# Shaping an antibody to a glutaredoxin surface

The binder covers a stretch of Carboxydothermus glutaredoxin that runs from a helix with exposed hydrophobic side chains, across a threonine-rich loop, to the cysteine-bearing active site. It is an antibody Fv, made of heavy-chain (HC) and light-chain (LC) variable domains.

Target sequence: MAKIELFSTPTCPYCRLVRNFLQEKGLNFTDYDITKDLDAFERMFKTTGYTTVPTLIINDKEVIIGLDEERILKAVNES

Starting design: VH: QVQLKQSGAELVRPGASVKLSCKASGYLSTLDGINWLKKRPGQGLEWIARIFPHSGLLYYNENFKDKATLTAEKSSSNVYMQLSSLTSEDSAVYFCARTELDEGMPPANLMDVWGTGTTVTVSS VL: DIVMTQSQKFMSTSGGDRVSITCKTSQNIGNNLAWFQQKPGQSPKLLIYSASNRHTGVSDRFTGSGSGTEFIFTISYAQSEDLADYFCHQDSGYSSTFGAGTKLELK

A model of the two together, with the target as the first chain:
């Protein structure tokens, strides 16, 4: 079972698309609201160097910025 | 629409300190960053530091970490830079610039909004 | 630190010509490069980001290209209002560096 962390904001349209994609695929994930969880924001920025949402970290290894369904599925399946 | 308002020109003596301000008018997202930059005639821009005012995250250019100190007031969207132990080398125009939270692609750290600059002159 | 090198300090135009400015980087930065314009007494203005994307409101006469370690900024039809300093920029999030600039002057 892959570990999926989503860094997002409540109003971000691409964040909603990523949530929908993960739910459609039956993938469990932790959804961090970086507007309220400043430790999550800090970790996202230190990891990526960007303030870009959505950002995913999969299995503490693969970092995916934006909606990239192919990379998400590849990272999940490599575990 | 965000605008960055910078404090006025400073004439200071060598060895003194100066504190420059940058205030956002309009809404500054809690996740936006504020950068400080130095421009001297005939030289390129130098990035000094970045602060994310809400979280308190700070990143300094190694060359300026003993020269500049950034602080922020969370409630008023004011960001400050203190320059210490001033010399003639510190005479320059200092800009602040916003790096906006990015909900788009491709990912980028854009300095899209700039202040008008503050001229600091270190007298002899 | 990533060193940004603009080999030409000055470029000249007669007006109406194509002008290209090169930026080389000390290491591969993908397409994470921006171009700025600065006129005397003014703040820098963002023109191009991510190597080739025009910022909102920027004329289509301005284009950017390249990736990796070599990038080109082009003005397809130079006008008098384009007389300015042009410099490249990279930002890793943890640090930020600028080219020294290329001044576009009237021939």
């Amino acid at each position: 079972m892959a570990k999926i962390e989503l860094f997002s904001t409540p109003t971000c349209p691409y964040c909603r698309l990523v949530r929908n994609f993960l739910q459609e695929k039956g993938l469990n994930f932790t959804d961090y609201d970086i507007t309220k969880d400043l430790d999550a924001f800090e970790r996202m920025f230190k990891t990526t160097g960007y303030t870009t949402v959505p950002t995913l970290i999969i299995n503490d290894k693969e970092v995916i910025i934006g909606l990239d369904e192919e990379r998400i599925l590849k990272a999940v399946n490599e575990s | 629409q965000v605008q960055l308002k910078q404090s006025g020109a400073e004439l200071v003596r060598p060895g003194a300190s100066v504190k420059l301000s940058c205030k956002a008018s309009g809404y500054l997202s809690t996740l936006d960053g504020i950068n400080w930059l130095k421009k001297r005639p005939g030289q390129g821009l130098e990035w000094i530091a970045r602060i994310f005012p809400h979280s308190g995250l700070l990143y300094y250019n190694e060359n300026f970490k003993d020269k500049a100190t950034l602080t922020a007031e969370k409630s008023s969207s004011n960001v400050y830079m203190q320059l210490s132990s001033l010399t003639s080398e510190d005479s320059a125009v200092y800009f602040c610039a916003r790096t906006e939270l990015d909900e788009g692609m491709p990912p980028a750290n854009l300095m899209d909004v700039w202040g008008t600059g503050t001229t600091v002159t270190v007298s002899s | 630190d990533i060193v940004m090198t603009q080999s030409q300090k000055f470029m000249s135009t007669s007006g109406g010509d194509r002008v290209s400015i090169t930026c080389k980087t000390s290491q591969n930065i993908g397409n994470n490069l921006a171009w700025f314009q600065q006129k005397p007494g003014q703040s820098p203005k963002l023109l191009i980001y991510s190597a080739s994307n025009r910022h909102t409101g920027v004329s289509d006469r301005f284009t950017g290209s390249g990736s990796g370690t070599e990038f080109i900024f082009t003005i397809s039809y130079a006008q008098s209002e384009d007389l300015a300093d042009y410099f490249c920029h990279q930002d890793s999030g943890y640090s930020s560096t600028f080219g020294a600039g290329t001044k576009l002057e009237l021939k």

Numbering is sequential along each chain. Antibody residues are marked HC or LC, and all others belong to the target. Structures and outcomes are computed, not measured, with each mutation judged by how a prediction model rates the interface. Every design is made from and compared with the running best, initially the starting design.

## 1. What does HC Leu31→Asp + LC Asn32→Gly do?

Prediction: The modelled interface deteriorates sharply, and no reliable binding arrangement emerges. HC Leu31, in CDR-H1, rests against target Ile34, Thr35 and Phe41, while LC Asn32 only grazes Tyr50. Placing a charge on that largely hydrophobic patch is a plausible cause, although the glycine may contribute.

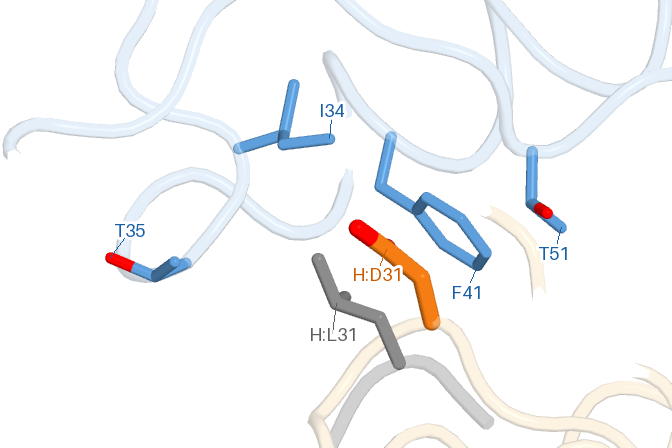
HC Leu31→Asp is laid onto the earlier pose near Ile34, Thr35 and Phe41, with the old side chain gray, the new one orange and target residues blue. Throughout, dashed lines are the polar contacts of just the one model drawn; the description keeps to bonds found in a majority of the models.

## 2. How does HC Phe52→Gln fare?

Prediction: This design shows a large deterioration, and the model cannot place the antibody with confidence. The original ring, in CDR-H2, lies against target Phe41, Phe45 and Thr51. A flexible, polar glutamine probably cannot replace its broad nonpolar face.

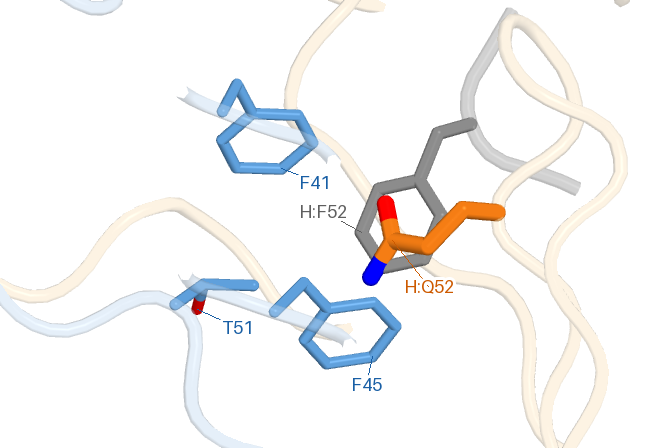
HC Phe52→Gln is shown with target Phe41, Phe45 and Thr51.

## 3. What follows from HC Pro107→Tyr?

Prediction: The modelled interface deteriorates. The CDR-H3 proline nestles against target Tyr50, Thr52 and Ile65, whereas tyrosine keeps only Tyr50. HC Asp102 also loses its hydrogen bond to Thr52. New bonds from HC Gly104 to Val53 and LC Asn32 to Tyr50 do not compensate, suggesting that the compact ring fits this spot better.

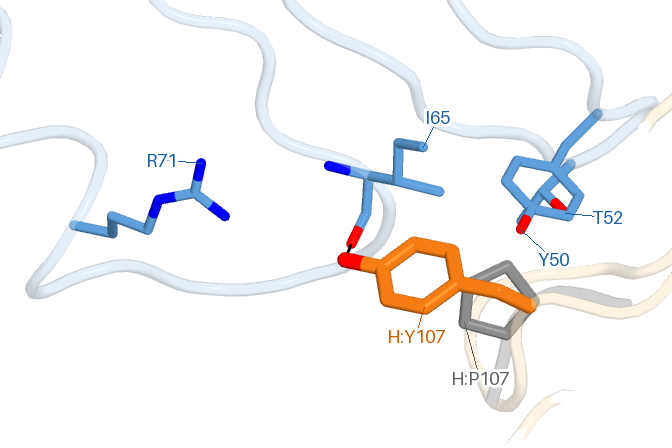
HC Pro107→Tyr appears beside target Tyr50, Thr52 and Ile65.

## 4. What is the effect of HC Met105→Pro?

Prediction: The modelled interface improves, making this the running best. Methionine leans on target Ile65; proline instead meets Tyr14 and Gly66, and neighboring HC Gly104 gains a backbone hydrogen bond with Val53. Shortening the side chain or restraining the loop may help CDR-H3 settle. The new bond is unlikely to be the whole explanation, since design 3 also forms it.

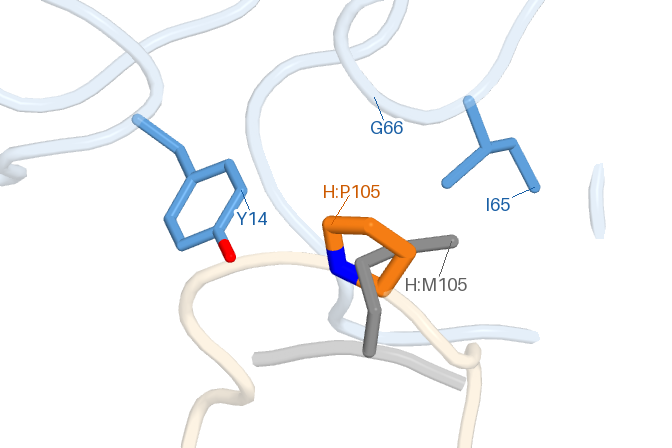
HC Met105→Pro is drawn with target Tyr14, Ile65 and Gly66.

## 5. What happens with HC Phe52→Tyr + HC Ser55→Leu?

Prediction: A steep deterioration follows. Leucine reaches target Leu38 and Phe41, which serine only brushes, but tyrosine gives up the Phe45 contact. HC Glu100 and LC Tyr94 lose hydrogen bonds to Thr51 and Gly49, respectively. Despite some new contacts elsewhere, the extra bulk in CDR-H2 may shift the antibody unfavorably; either mutation could be responsible.

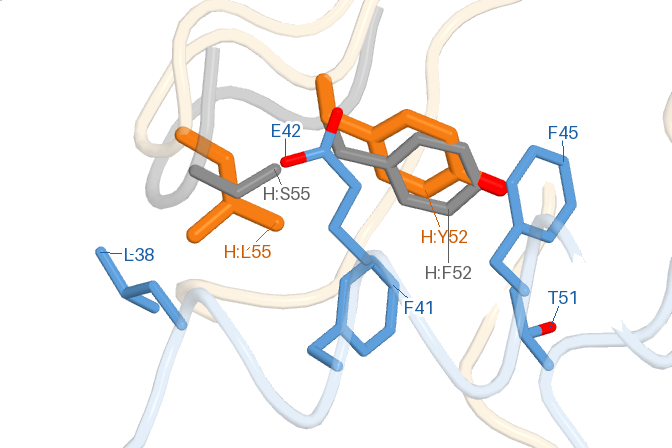
HC Phe52→Tyr + HC Ser55→Leu is shown against target Leu38, Phe41, Glu42, Phe45 and Thr51.

## 6. How does HC Leu101→Trp + LC Tyr94→Ser compare?

Prediction: The modelled interface is essentially unchanged, and design 4 remains the running best. In CDR-H3, tryptophan trades leucine's contact with target Thr51 for Thr9 and Val53. In CDR-L3, serine abandons the packing and hydrogen bonds that tyrosine makes at Lys46 and Gly49. A gain may offset a loss, or both changes may matter little.

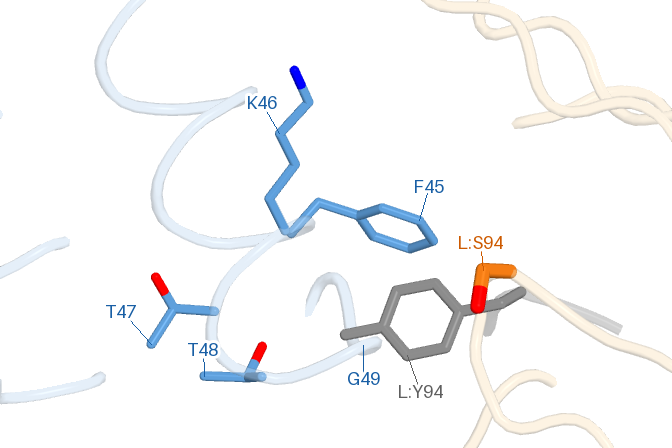
LC Tyr94→Ser is pictured near target Phe45, Lys46 and Gly49.

## 7. What comes of HC Pro105→Val + LC Tyr94→Glu?

Prediction: The modelled interface deteriorates greatly. Valine loses target Tyr14 and only skims Gly66, and the HC Gly104 bond to Val53 disappears. Glutamate finds no lasting contact, even with positively charged Lys46 nearby. Serine also loses contact there without an overall penalty in design 6, so the added charge or the altered CDR-H3 may matter more than the missing ring.

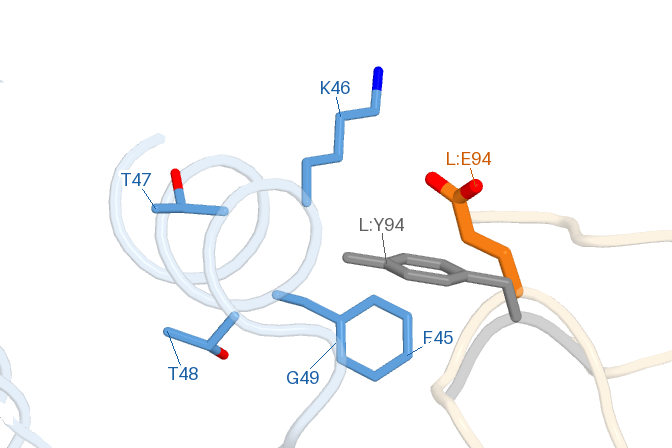
LC Tyr94→Glu is displayed with target Phe45, Lys46 and Gly49.

## 8. What does HC Leu31→Phe + LC Tyr94→Phe bring?

Prediction: This pair improves the modelled interface and becomes the running best. HC Phe31 covers the same target residues as leucine, Ile34, Thr35 and Phe41, while adjacent HC Thr30 gains a hydrogen bond to the Ile34 backbone and contact with Leu38. LC Phe94 sheds tyrosine's hydrogen bonds but adds Phe45 to its packing on Lys46 and Gly49. Nonpolar rings plausibly suit both patches, though their contributions cannot be separated.

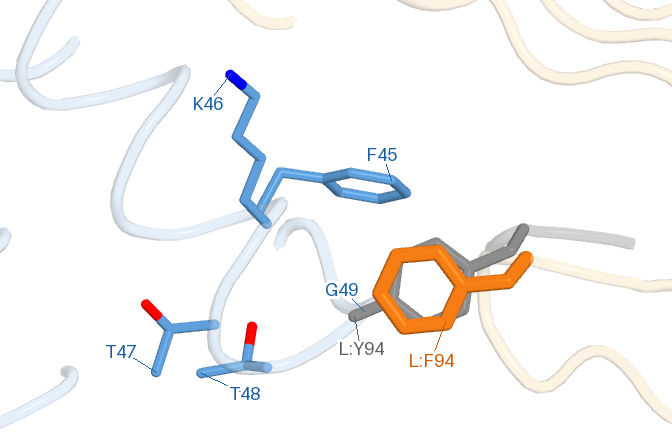
LC Tyr94→Phe is seen alongside target Phe45, Lys46 and Gly49.

## 9. How does the interface respond to HC Phe31→Met + LC Ser92→Ala?

Prediction: It deteriorates in the model. Methionine still touches target Ile34, Thr35 and Phe41, but HC Thr30 loses its bond to Ile34. LC residue 92 stays at the fringe near Gly49 in either form. A rigid ring may position CDR-H1 better than a flexible chain, although the alanine cannot be ruled out.

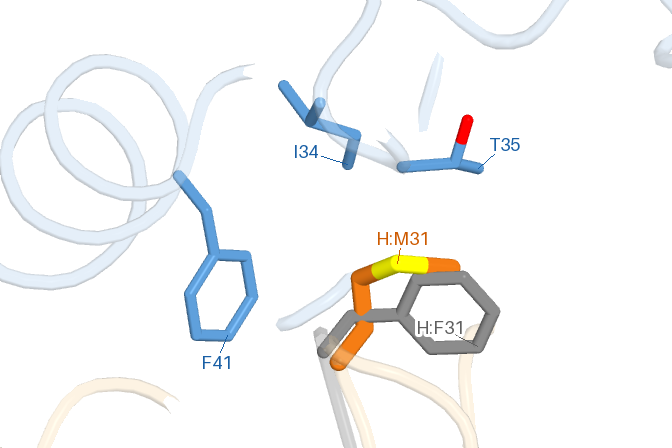
HC Phe31→Met is shown beside target Ile34, Thr35 and Phe41.

## 10. What does HC Phe52→His do?

Prediction: The result is a severe deterioration of the modelled interface. Histidine retains target Phe41 but loses Phe45 and Thr51, and hydrogen bonds from HC Thr30 and LC Asn32 vanish. Together with design 2, this suggests that the site needs nonpolar surface, which a smaller, polar ring supplies poorly.

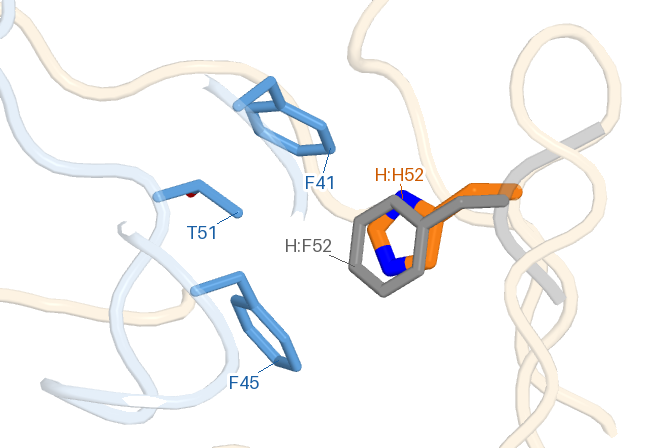
HC Phe52→His is drawn among target Phe41, Phe45 and Thr51.

## 11. What follows from HC Tyr59→Val + LC Phe94→Leu?

Prediction: Here the modelled interface deteriorates. Both original rings press on target Phe45. Valine, in CDR-H2, scarcely reaches it, and leucine keeps no stable contact with the target. Hydrogen bonds from HC Thr30 and HC Glu100 also go. The replacements remain hydrophobic, so lost reach or shape is a likely cause, in one or both.

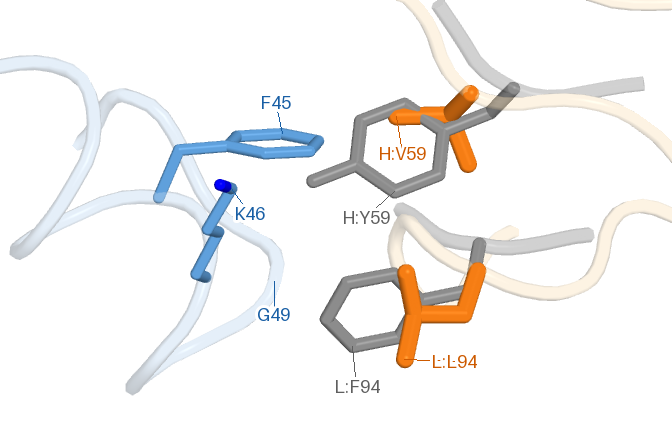
LC Phe94→Leu + HC Tyr59→Val appears with target Phe45, Lys46 and Gly49.

## 12. How does HC Asp102→Thr fare?

Prediction: The modelled interface improves, and threonine is carried into the running best. Like aspartate, this CDR-H3 residue pairs its backbone with target Thr51 and Val53 and hydrogen-bonds to Thr52, though it no longer packs against Thr52. Next door, HC Glu103 gains packing and a hydrogen bond at Tyr14. Threonine may help by favoring an extended backbone or by removing a charge from a close-fitting site.

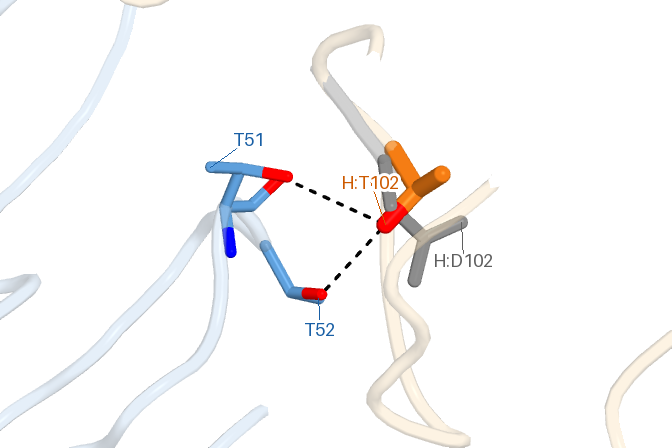
HC Asp102→Thr is pictured with target Thr51 and Thr52.

## 13. What happens with HC Leu101→Trp + LC Gly93→Asp?

Prediction: The combination causes the modelled interface to deteriorate. Tryptophan adds target Thr9 and Cys12 to leucine's contact with Val53. Aspartate grazes Tyr50, where glycine grazes Phase-adjacent loop residue Gly49 and Phe45. These contacts do not explain the decline. Since design 6 accommodates the tryptophan, the aspartate's charge or reduced backbone freedom is a suspect, but the surrounding sequences differ.

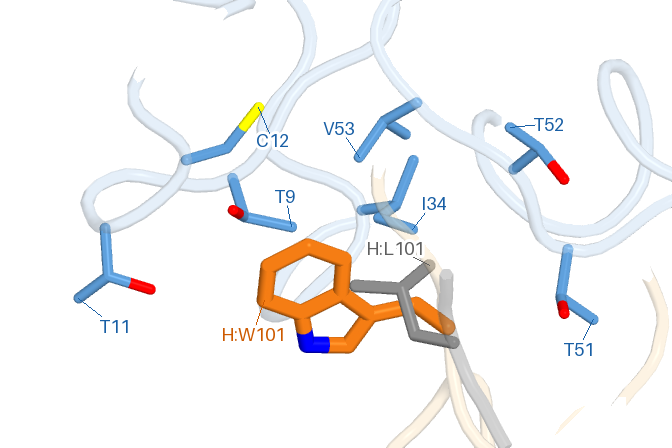
HC Leu101→Trp is shown near target Thr9, Cys12 and Val53.

## 14. What is the effect of HC Glu100→Tyr + HC Asn109→Gln?

Prediction: The modelled interface deteriorates substantially. HC Glu100 makes a backbone hydrogen bond to target Thr51, while tyrosine has no persistent contact. HC Asn109 bonds to the Gly49 and Thr51 backbones and the Thr51 side chain; the longer glutamine keeps only its packing on Tyr50. HC Thr30 also disengages. The pair appears to dismantle a closely spaced polar network.

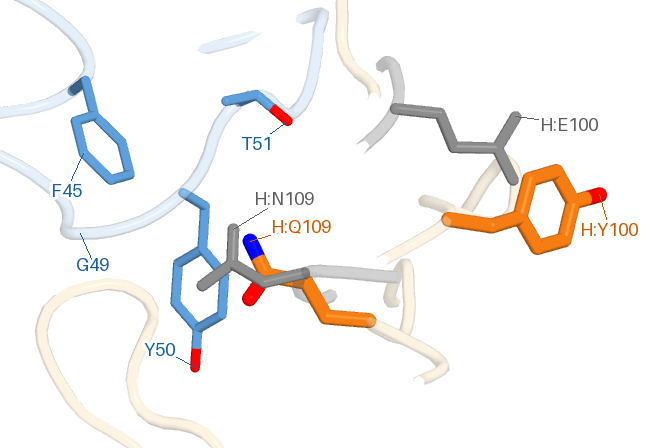
HC Glu100→Tyr + HC Asn109→Gln is displayed with target Gly49, Tyr50 and Thr51.

## 15. How does HC Pro105→Ala compare?

Prediction: The modelled interface holds level, so design 12 stays the running best. In that design the proline only skirts target Ile65 and Gly66, and alanine makes no consistent contact. HC Glu103 lets go of Tyr14 at no evident cost. The gain in design 4 may therefore owe more to removing methionine than to proline's rigidity.

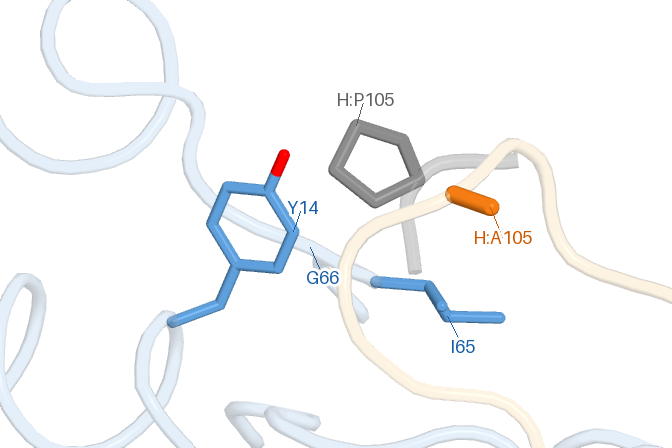
HC Pro105→Ala is seen with target Tyr14, Ile65 and Gly66.

## 16. What comes of HC Asn109→Tyr?

Prediction: A major deterioration leaves the antibody without a dependable modelled position. Asparagine's short amide bonds to target Gly49 and Thr51 while lying against Tyr50. A bulky ring probably cannot fit that space or reproduce those bonds. This single mutation also makes the glutamine a credible cause of the decline in design 14.

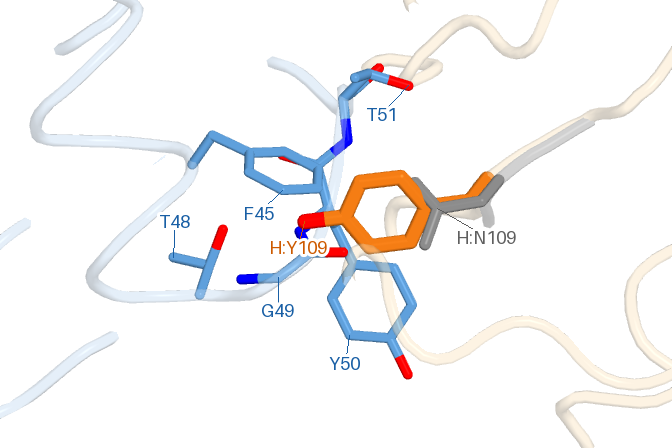
HC Asn109→Tyr is laid onto the earlier pose beside target Gly49, Tyr50 and Thr51.

## 17. What does HC Glu103→Ile bring?

Prediction: There is no appreciable change in the modelled interface, and the mutation is not kept. Isoleucine preserves packing on target Cys12 and Tyr14 but lacks glutamate's hydrogen bond to the Tyr14 backbone. As in design 15, that bond seems dispensable, so it is unlikely to account for the gain in design 12.

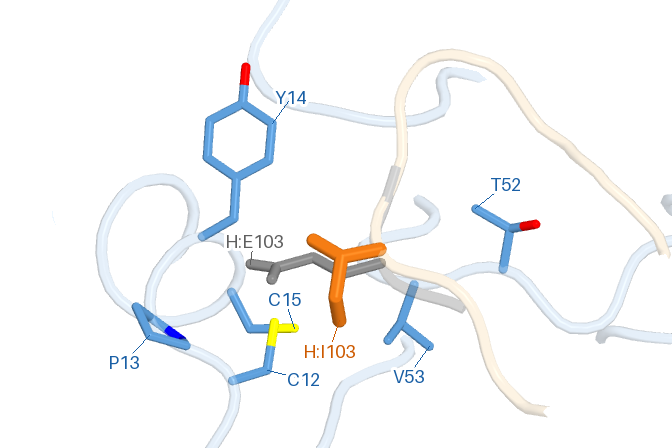
HC Glu103→Ile is drawn next to target Cys12, Pro13 and Tyr14.

## 18. How does the interface respond to HC Phe52→Tyr + HC Gly104→Leu?

Prediction: The modelled interface deteriorates heavily. Tyrosine keeps all of phenylalanine's partners, target Phe41, Phe45 and Thr51. Leucine touches Tyr14 but forfeits glycine's backbone bond with Val53, while HC Glu103 leaves Tyr14 and HC Ala108 loses its bond to Thr52. Crowding in CDR-H3 is a plausible cause, but the tyrosine, also present in design 5, may share responsibility.

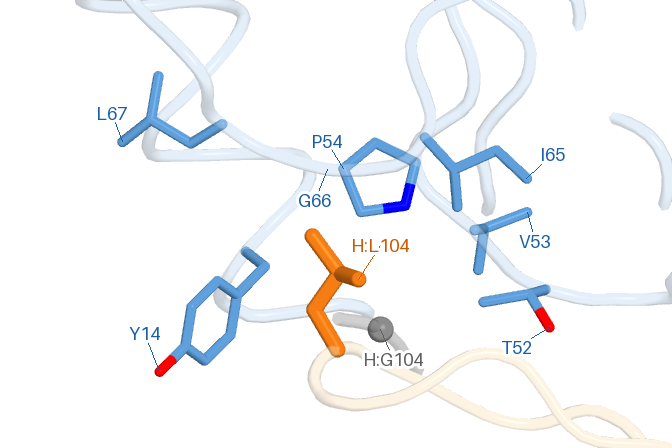
HC Gly104→Leu is shown with target Tyr14, Thr52, Val53 and Gly66.

## What does this target want from a binder?

The overall best is design 12, which carries HC Leu31→Phe + HC Asp102→Thr + HC Met105→Pro + LC Tyr94→Phe. Its modelled interface is confidently placed and greatly improved over the start.

Final design: VH: QVQLKQSGAELVRPGASVKLSCKASGYLSTFDGINWLKKRPGQGLEWIARIFPHSGLLYYNENFKDKATLTAEKSSSNVYMQLSSLTSEDSAVYFCARTELTEGPPPANLMDVWGTGTTVTVSS VL: DIVMTQSQKFMSTSGGDRVSITCKTSQNIGNNLAWFQQKPGQSPKLLIYSASNRHTGVSDRFTGSGSGTEFIFTISYAQSEDLADYFCHQDSGFSSTFGAGTKLELK

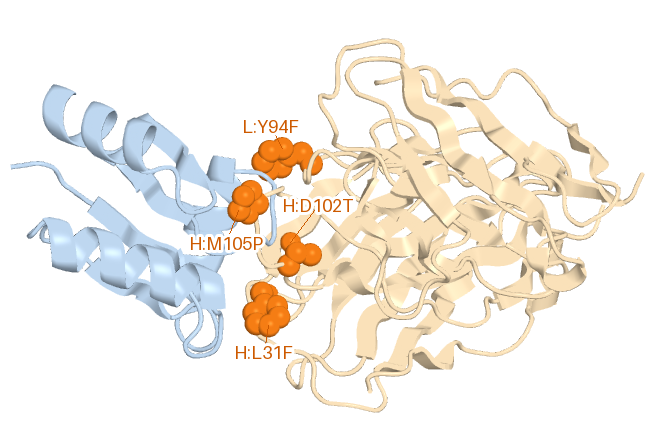
The whole final complex shows the target in pale blue, the binder in pale orange and the side chains that differ from the start as orange spheres.

The predictions favor aromatic cover for the hydrophobic patch around target Ile34, Phe41 and Phe45. The clearest case is HC Phe52, where glutamine and histidine each bring large losses. HC Phe31, HC Tyr59 and LC Phe94 extend that cover, although their evidence comes from paired mutations.

Along the target loop from Gly49 to Val53, the predictions favor compact residues and close hydrogen bonding: a short amide at HC Asn109, an uncharged hydroxyl at HC Thr102, a small ring at HC Pro107 and, less certainly, no side chain at HC Gly104. There is more freedom near the active site, where HC 103 accepts glutamate or isoleucine and HC 105 accepts proline or alanine.

The changes to avoid, on these predictions, are polar replacements at HC 52 and bulky rings at HC 107 or HC 109. Acidic residues at HC 31, LC 93 and LC 94 also warrant caution, though none is tested alone.